# Reading a minibinder's interface with a nucleotidyltransferase domain

The starting design is an 84-residue helical minibinder that rests its first and third helices against a bacterial nucleotidyltransferase domain-containing protein. The structures are computed, and the binding outcomes come from those models rather than from measurement.

Target sequence: MRTKITKDDGIRIAKELKKLFVKRGYPIKELRIFGSVSRDDTNPQSDIDIAVLCSPFLKTKHDENTQFLLDSKEVDLRIQTICLHPEDLDNKYFGLAQEIKKNGIKI

Starting binder sequence: MKFLLELIKYVAFALSEIMENFSRKNYKKIKKQMKEFVDKTIEEAFKYVSPEDREEVKRVLENVLKQYRWVLENEMEKKLEEAQ

Modelled complex:
């Protein structure tokens, strides 16, 4: 049975993920924790939601999302990633991106 | 944990392929196909996993499905906004 993920656990794990991404040469601008971990409102079933802000480096954002998903499982199986490009944060109609911009914990 | 990582890769690439050509018209069908694929894959994986490990395998694969559904939903939201 897994224990509850604290905000501090999430931050540590996200820092590990950032190190991996930088080591692999991805053009990472920043990572942000959001969702229940960022609110310190988790249960043992909670995911670690991480936004990965990057410059485009693969053919599509979908390819980038898949690469980040696969890499994240090497760090912690509870990680959930979403790839954002800089213009996503400027899209006022992209609700998730605005939530991440406003309330995300920068790593 | 080689077996679980290979399952994750298999599911990830299959879901990626299923959602490659999604549109407003087929969005709900694609979501259903993704879930059916993952549910079937979990059921098959149970044949190769001890009873003690089955819940973890299920949870991990459902988390992969959740992430791809989340990506799909956000991409759909973006398509709707671009059409305005």
């Amino acid at each position: 049975m897994r224990t509850k993920i604290t905000k501090d656990d999430g931050i540590r794990i996200a820092k590990e993920l950032k190190k991996l991404f930088v080591k692999r040469g991805y053009p990472i601008k920043e990572l942000r924790i959001f969702g229940s971990v960022s609110r310190d409102d988790t249960n043992p079933q909670s995911d670690i939601d991480i936004a990965v802000l990057c410059s485009p480096f693969l053919k599509t954002k979908h390819d980038e999302n898949t690469q980040f998903l696969l890499d994240s499982k090497e760090v912690d199986l509870r990680i959930q990633t979403i790839c954002l490009h800089p213009e996503d944060l400027d899209n006022k109609y992209f609700g998730l991106a605005q939530e991440i911009k406003k309330n995300g914990i920068k790593i | 944990m080689k077996f679980l990582l290979e399952l994750i890769k298999y599911v990830a690439f299959a879901l990626s392929e299923i959602m490659e050509n999604f549109s407003r018209k087929n969005y709900k069908k694609i979501k259903k196909q993704m879930k059916e694929f993952v549910d079937k894959t979990i059921e098959e994986a149970f044949k190769y996993v001890s009873p003690e490990d089955r819940e973890e395998v299920k949870r991990v694969l459902e988390n992969v499905l959740k992430q791809y559904r989340w990506v799909l939903e956000n991409e759909m939201e973006k398509k709707l906004e671009e059409a305005q």

The binder's first helix lies along the target helix bearing H62, T66, L70 and K73. Its third helix runs from the target's D47, across the strand holding Q80 and I82, to the loop around Y93 and F94. Each trial mutates the best design so far, called the reference.

## Trial 1: W70L/E75Q

Is W70L/E75Q an upgrade or a downgrade for predicted binding? A large downgrade, and the starting design remains the reference.

In the binder's third helix, W70 covers the target's F34, I82 and L96, while E75 forms a salt bridge with target K61. Leucine offers less reach and glutamine has no charge. The variant cannot be placed on the target with confidence, so its contacts are unknown and neither mutation can be blamed alone.

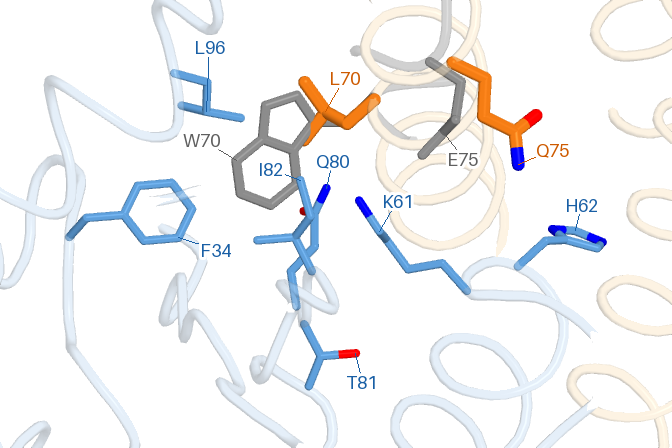
W70L/E75Q near target F34, K61, I82 and L96, with old side chains in gray, new ones in orange and target residues in blue. In every panel, a dashed line is a polar contact in that particular model; the text counts only contacts that most of the models share.

## Trial 2: W70R

Does W70R improve on the reference in predicted binding? Yes, greatly, and it becomes the new reference.

Arginine keeps tryptophan's contacts with target F34, I82 and L96 and adds a salt bridge to target D49. Its long carbon stem seems to suit the hydrophobic patch while its charged tip meets the acid beside it. Binder N63 also gains hydrogen bonds to target K73 and Q80. The gain comes despite the loss of binder E75's salt bridge to target K61.

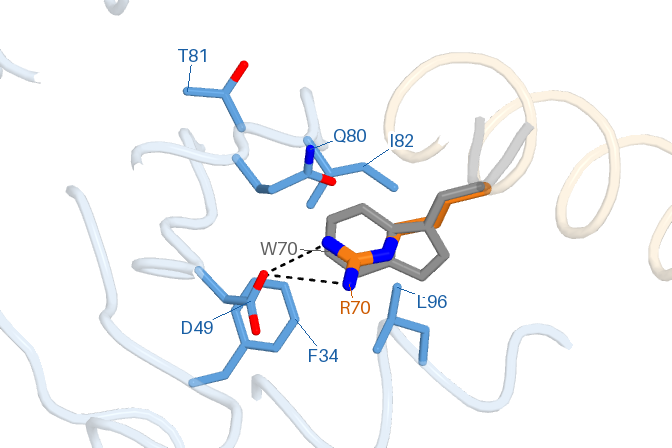
W70R with target F34, D49, I82 and L96.

## Trial 3: M1R/E77R/E81I

How does M1R/E77R/E81I alter the modelled interaction with the target? It diminishes it, so the mutations are dropped.

At the binder's N-terminus, M1 only grazes target L77, and late in the third helix E77 brushes target Y93, F94 and G95. Neither arginine finds a lasting partner. Binder I81 rests against target Y93, as the glutamate did. The added positive charge appears to buy nothing, though these small contact changes do not single out a cause.

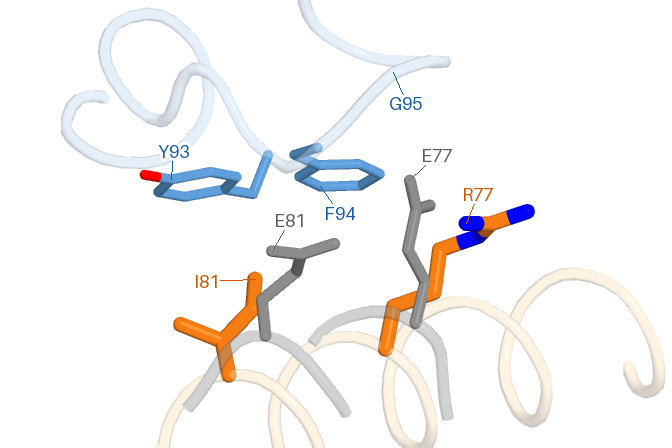
The E77R and E81I mutations with target Y93, F94 and G95.

## Trial 4: N63Q

Is N63Q predicted to be favorable or unfavorable for binding? Strongly unfavorable, and the reference stands.

From the third helix, binder N63 hydrogen-bonds to target D47, K73 and Q80. Glutamine carries the same amide one carbon farther out, yet the model finds no reliable binding position for the variant. The network probably depends on holding that amide at just the right distance.

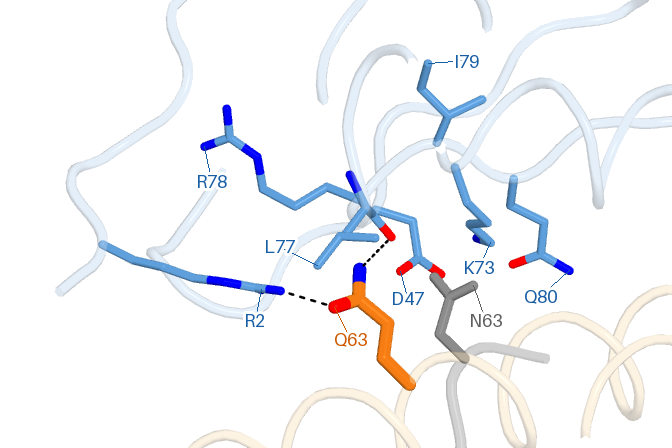
N63Q with target D47, K73 and Q80.

## Trial 5: N74L

Would I regret ordering N74L, going by predicted binding? Probably, since binding is expected to worsen. It is not kept.

Binder N74, in the third helix, sits against target F94. Leucine keeps that contact and reaches target I82 too, but binder R70 loses touch with target L96. The extra hydrophobic contact may come at the cost of disturbing the arginine one turn away.

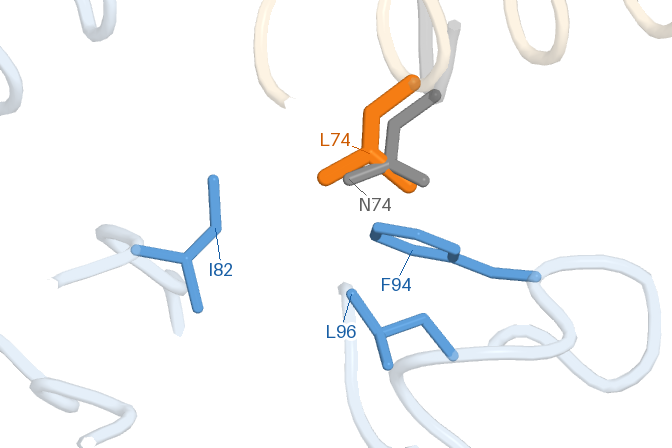
N74L with target I82, F94 and L96.

## Trial 6: K9Q

For predicted binding, is K9Q an upgrade or a downgrade? A downgrade, so lysine stays.

In the binder's first helix, K9 lies against target L70, and glutamine does the same. The contacts do not explain the decline. Lysine's greater length or its positive charge may contribute.

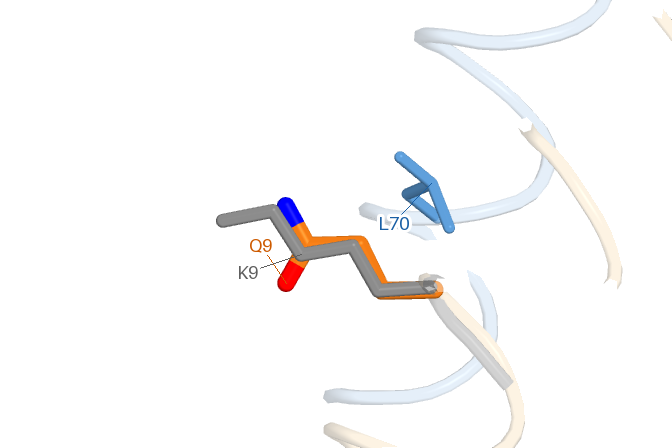
K9Q with target L70.

## Trial 7: S16D/E77Y/E81I

Is S16D/E77Y/E81I a predicted improvement over the reference? No, it is a step backward and is set aside.

Binder S16, in the first helix, hydrogen-bonds to target H62 through side chain and backbone, and aspartate keeps only the side-chain bond. In the third helix, Y77 settles against target Y93 and F94, which the glutamate only skimmed, while I81 loses its position's contact with Y93. The new aromatic contact evidently does not offset the other changes, whose effects cannot be separated.

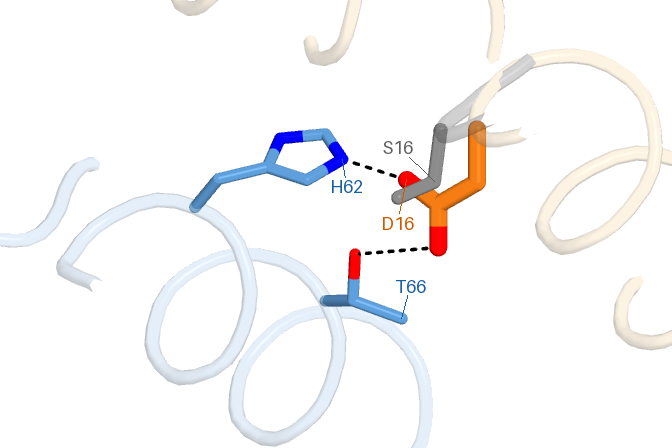
The S16D mutation with target H62 and T66.

## Trial 8: Y68L

What does Y68L do to the predicted interaction? It diminishes it sharply, and the reference keeps its tyrosine.

Binder Y68 reaches from the third helix to lie against target H62 and L69 and hydrogen-bond to target T66. The leucine variant yields no trustworthy arrangement of the complex. Leucine has neither the broad ring nor the hydroxyl, and either loss could matter.

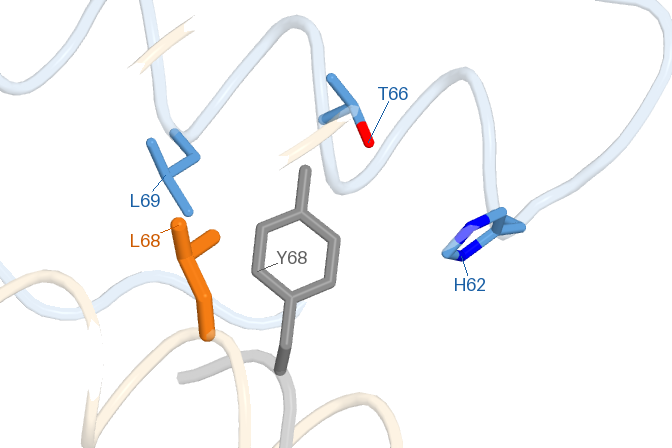
Y68L with target H62, T66 and L69, the variant laid onto the earlier design's pose.

## Trial 9: R70V

Do the models find R70V favorable or unfavorable for binding? Very unfavorable, so arginine stays.

Binder R70 spans target F34, I82 and L96 and pairs with target D49. Valine loses the salt bridge and F34, and scarcely reaches I82 and L96. Together with the tryptophan and leucine variants, this suggests that the site needs a side chain with reach, and that being hydrophobic is not enough.

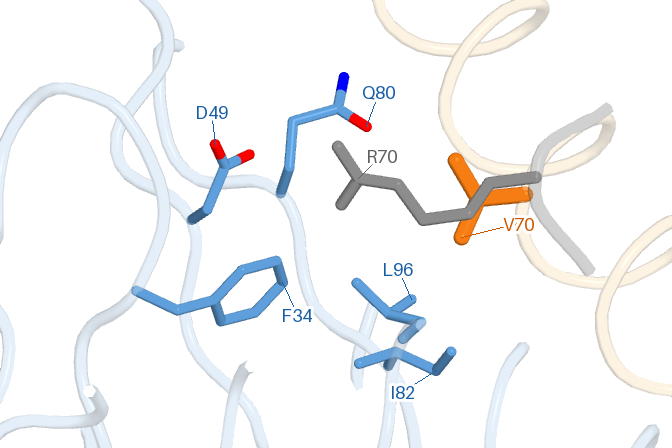
R70V with target F34, D49, I82 and L96.

## Trial 10: A12M/F13V

Is A12M/F13V an order I would regret? Very likely, as predicted binding gets much worse. The pair is discarded.

In the first helix, binder A12 lightly touches target L69 and L70, and F13 covers target T66 and L70. The variant has no dependable modelled fit. Methionine may crowd the helices, or valine may leave the ring's space unfilled, and this trial cannot distinguish the two.

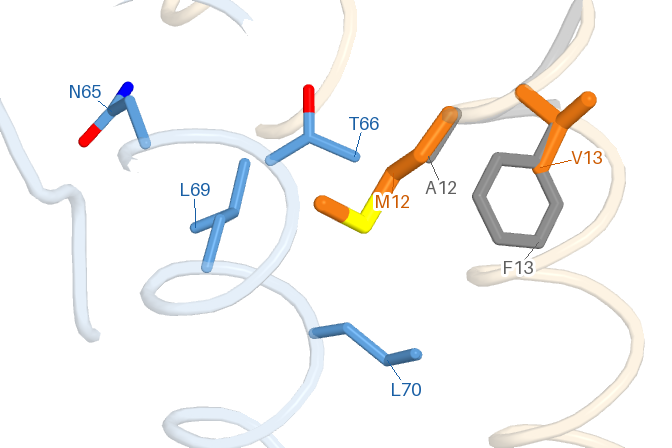
A12M/F13V with target T66, L69 and L70.

## Trial 11: E77A/E81R

Does E77A/E81R upgrade or downgrade predicted binding? It is an upgrade, and both mutations enter the reference.

Where binder E77 only skimmed the target loop, A77 nestles against target Y93 and F94 and makes a backbone hydrogen bond to N91. Binder E81 leaned on target Y93, whereas R81 meets N91 and hydrogen-bonds to the backbone of E87. A small residue plausibly lets the third helix approach while arginine reaches outward, though the credit belongs to the pair. Elsewhere, binder S16 loses its hydrogen bonds to target H62.

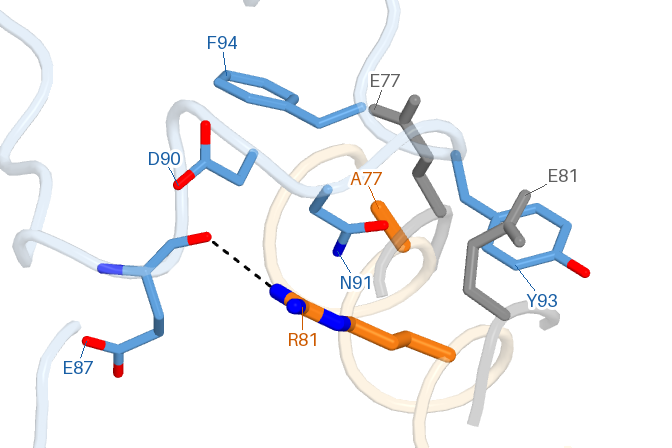
E77A/E81R with target E87, N91, Y93 and F94, the old binder laid onto the new pose.

## Trial 12: Q67T/E75A/K78E

Does Q67T/E75A/K78E beat the reference in predicted binding? Yes, it is an improvement, and all three mutations carry forward.

Binder T67 gives up glutamine's hydrogen bonds to target T81, but keeps the contact with L69 and the backbone bond to Q80, and adds a side-chain bond to Q80. Farther along the third helix, A75 drops a marginal contact with target K61. Binder K78 faced the like charge of K61, and E78 forms a salt bridge with it instead, although it sits near the target's acidic D88. Turning repulsion into attraction is a plausible benefit, but no mutation here is tested alone.

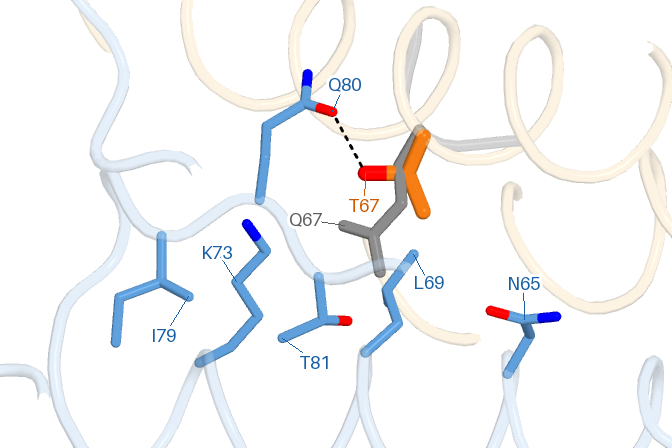
The Q67T mutation with target L69, Q80 and T81.

## Trial 13: I8M

How does I8M change the computed interaction? It diminishes it, and isoleucine is retained.

Binder I8, in the first helix, rests against target K73. Methionine touches target L70 as well, but binder F13 loses target T66 and binder V60 loses target L77. The longer, more flexible side chain may shift how the helices sit, so a new local contact need not help overall.

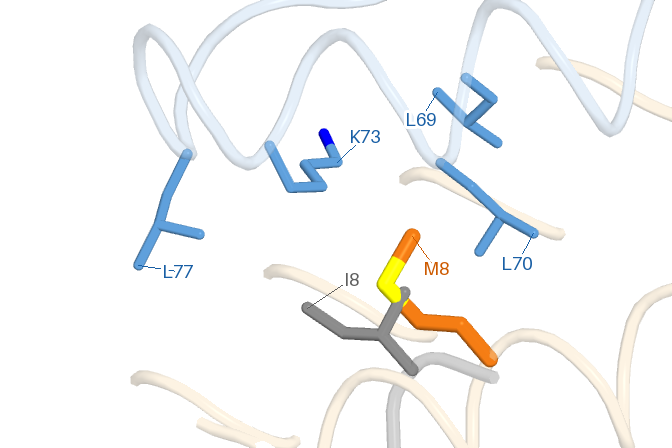
I8M with target L70, K73 and L77.

## Trial 14: F13D/R69Q

Is F13D/R69Q expected to be favorable or unfavorable for binding? Unfavorable, leaving the reference unchanged.

Binder F13 covers target T66 and L70, while aspartate makes only glancing contact with T66. Binder position 69, in the third helix, has no lasting target contact as arginine or glutamine. Suspicion therefore falls on trading a hydrophobic ring for a short acid, though that change is not isolated.

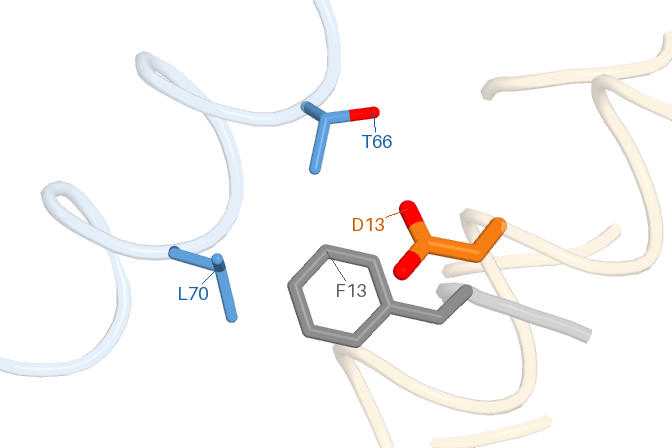
The F13D mutation with target T66 and L70.

## Trial 15: S16G/V71M/N74F

Would I regret ordering S16G/V71M/N74F? Not really, since predicted binding is about the same. The reference stays.

Binder G16 loses serine's hydrogen bond to target H62, while M71 in the third helix keeps valine's contact with target N65 and extends to H62. In the reference, binder N74 now hydrogen-bonds to target K61 and D88 as well as touching F94. Phenylalanine trades those bonds for packing against K61, L84, D88 and F94. The added packing may roughly balance the lost polar contacts.

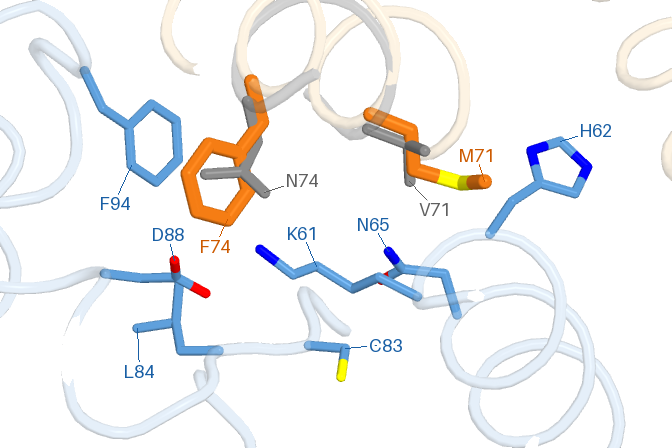
The V71M and N74F mutations with target K61, H62, N65, L84, D88 and F94.

## Trial 16: S16G/N63G/N74F

Is S16G/N63G/N74F a predicted upgrade or downgrade? A downgrade, and it is not adopted.

Binder G16 again retreats from target H62, and F74 again replaces hydrogen bonds with packing against target K61, D88 and F94. G63 loses asparagine's whole network with target D47, K73, Q80 and the backbone of R78 and I79. That loss is the likeliest cause, especially as glycine also tends to destabilize helices. However, this variant also lacks the previous trial's V71M, so the comparison is imperfect.

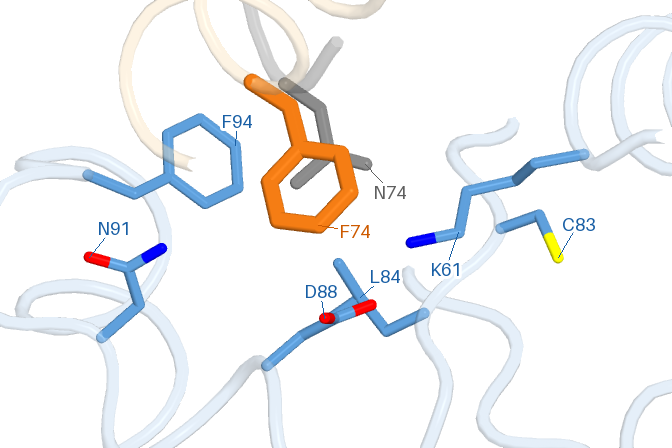
The N74F mutation with target K61, D88 and F94.

## Trial 17: E55L/R81K/Q84F

Is E55L/R81K/Q84F an improvement in predicted binding? No, it is on par, and the reference holds.

Early in the third helix, binder L55 loses glutamate's faint contact with target Q45. Binder K81 stays against target N91 and Y93 but lacks arginine's bond to the E87 backbone. At the binder's C-terminus, F84 hardly meets target Y93, to which glutamine was hydrogen-bonded. These bonds at the rim of the interface seem to contribute little.

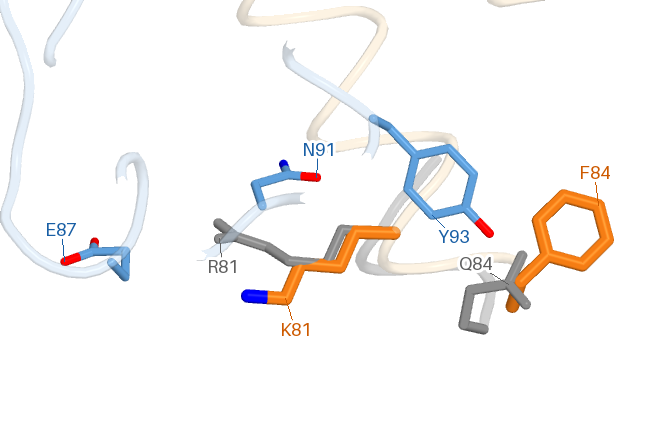
The R81K and Q84F mutations with target E87, N91 and Y93.

## Trial 18: K9R

How does K9R affect the predicted interaction? It leaves it essentially unaltered, so the reference keeps lysine.

Arginine lies against target L70 just as binder K9 does. Since glutamine fared worse, a long, positively charged side chain seems preferred here, although no salt bridge appears to explain why.

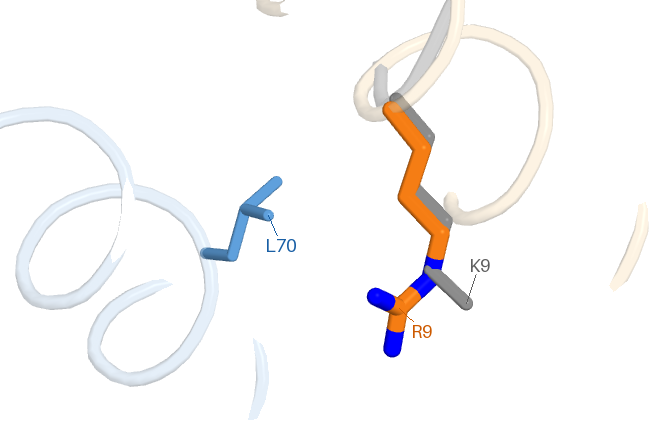
K9R with target L70.

## The final design

The best design comes from trial 12 and carries Q67T/W70R/E75A/E77A/K78E/E81R, all in the third helix. Its interface is modelled with confidence, and its predicted binding is far better than the starting design's.

Final binder sequence: MKFLLELIKYVAFALSEIMENFSRKNYKKIKKQMKEFVDKTIEEAFKYVSPEDREEVKRVLENVLKTYRRVLENAMAEKLREAQ

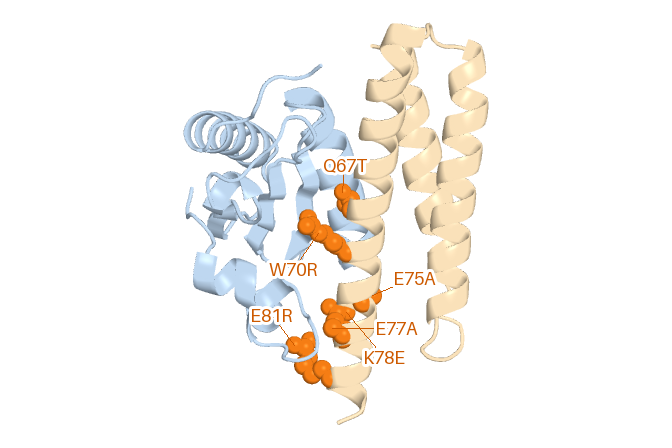
The final complex, with the target in pale blue, the binder in pale orange and the side chains that differ from the start as orange spheres.

## What this target wants from a binder

The predictions favor an interface carried by binder positions 63, 68 and 70. Position 63 suits asparagine, whose short amide links target D47, K73 and Q80. Position 68 suits tyrosine, with its ring against target H62 and L69 and a hydrogen bond to T66. Position 70 does best with arginine, which crosses the hydrophobic patch at target F34 and L96 to reach D49.

In the first helix, the models favor isoleucine at 8, lysine or arginine at 9 and, judging from combined mutations, phenylalanine at 13 over target T66 and L70. In the third helix, they favor a small residue at 77 against target Y93 and F94, a long basic one at 81, threonine at 67 beside target Q80 and an acid at 78 facing target K61. These last preferences also rest on mutations made in groups.

The predictions argue against short hydrophobic residues at 70, lengthening or removing the amide at 63, and giving up the rings at 13 and 68. They also caution against adding hydrophobic contact for its own sake, since leucine at 74 and methionine at 8 each touch more of the target yet are expected to bind less well.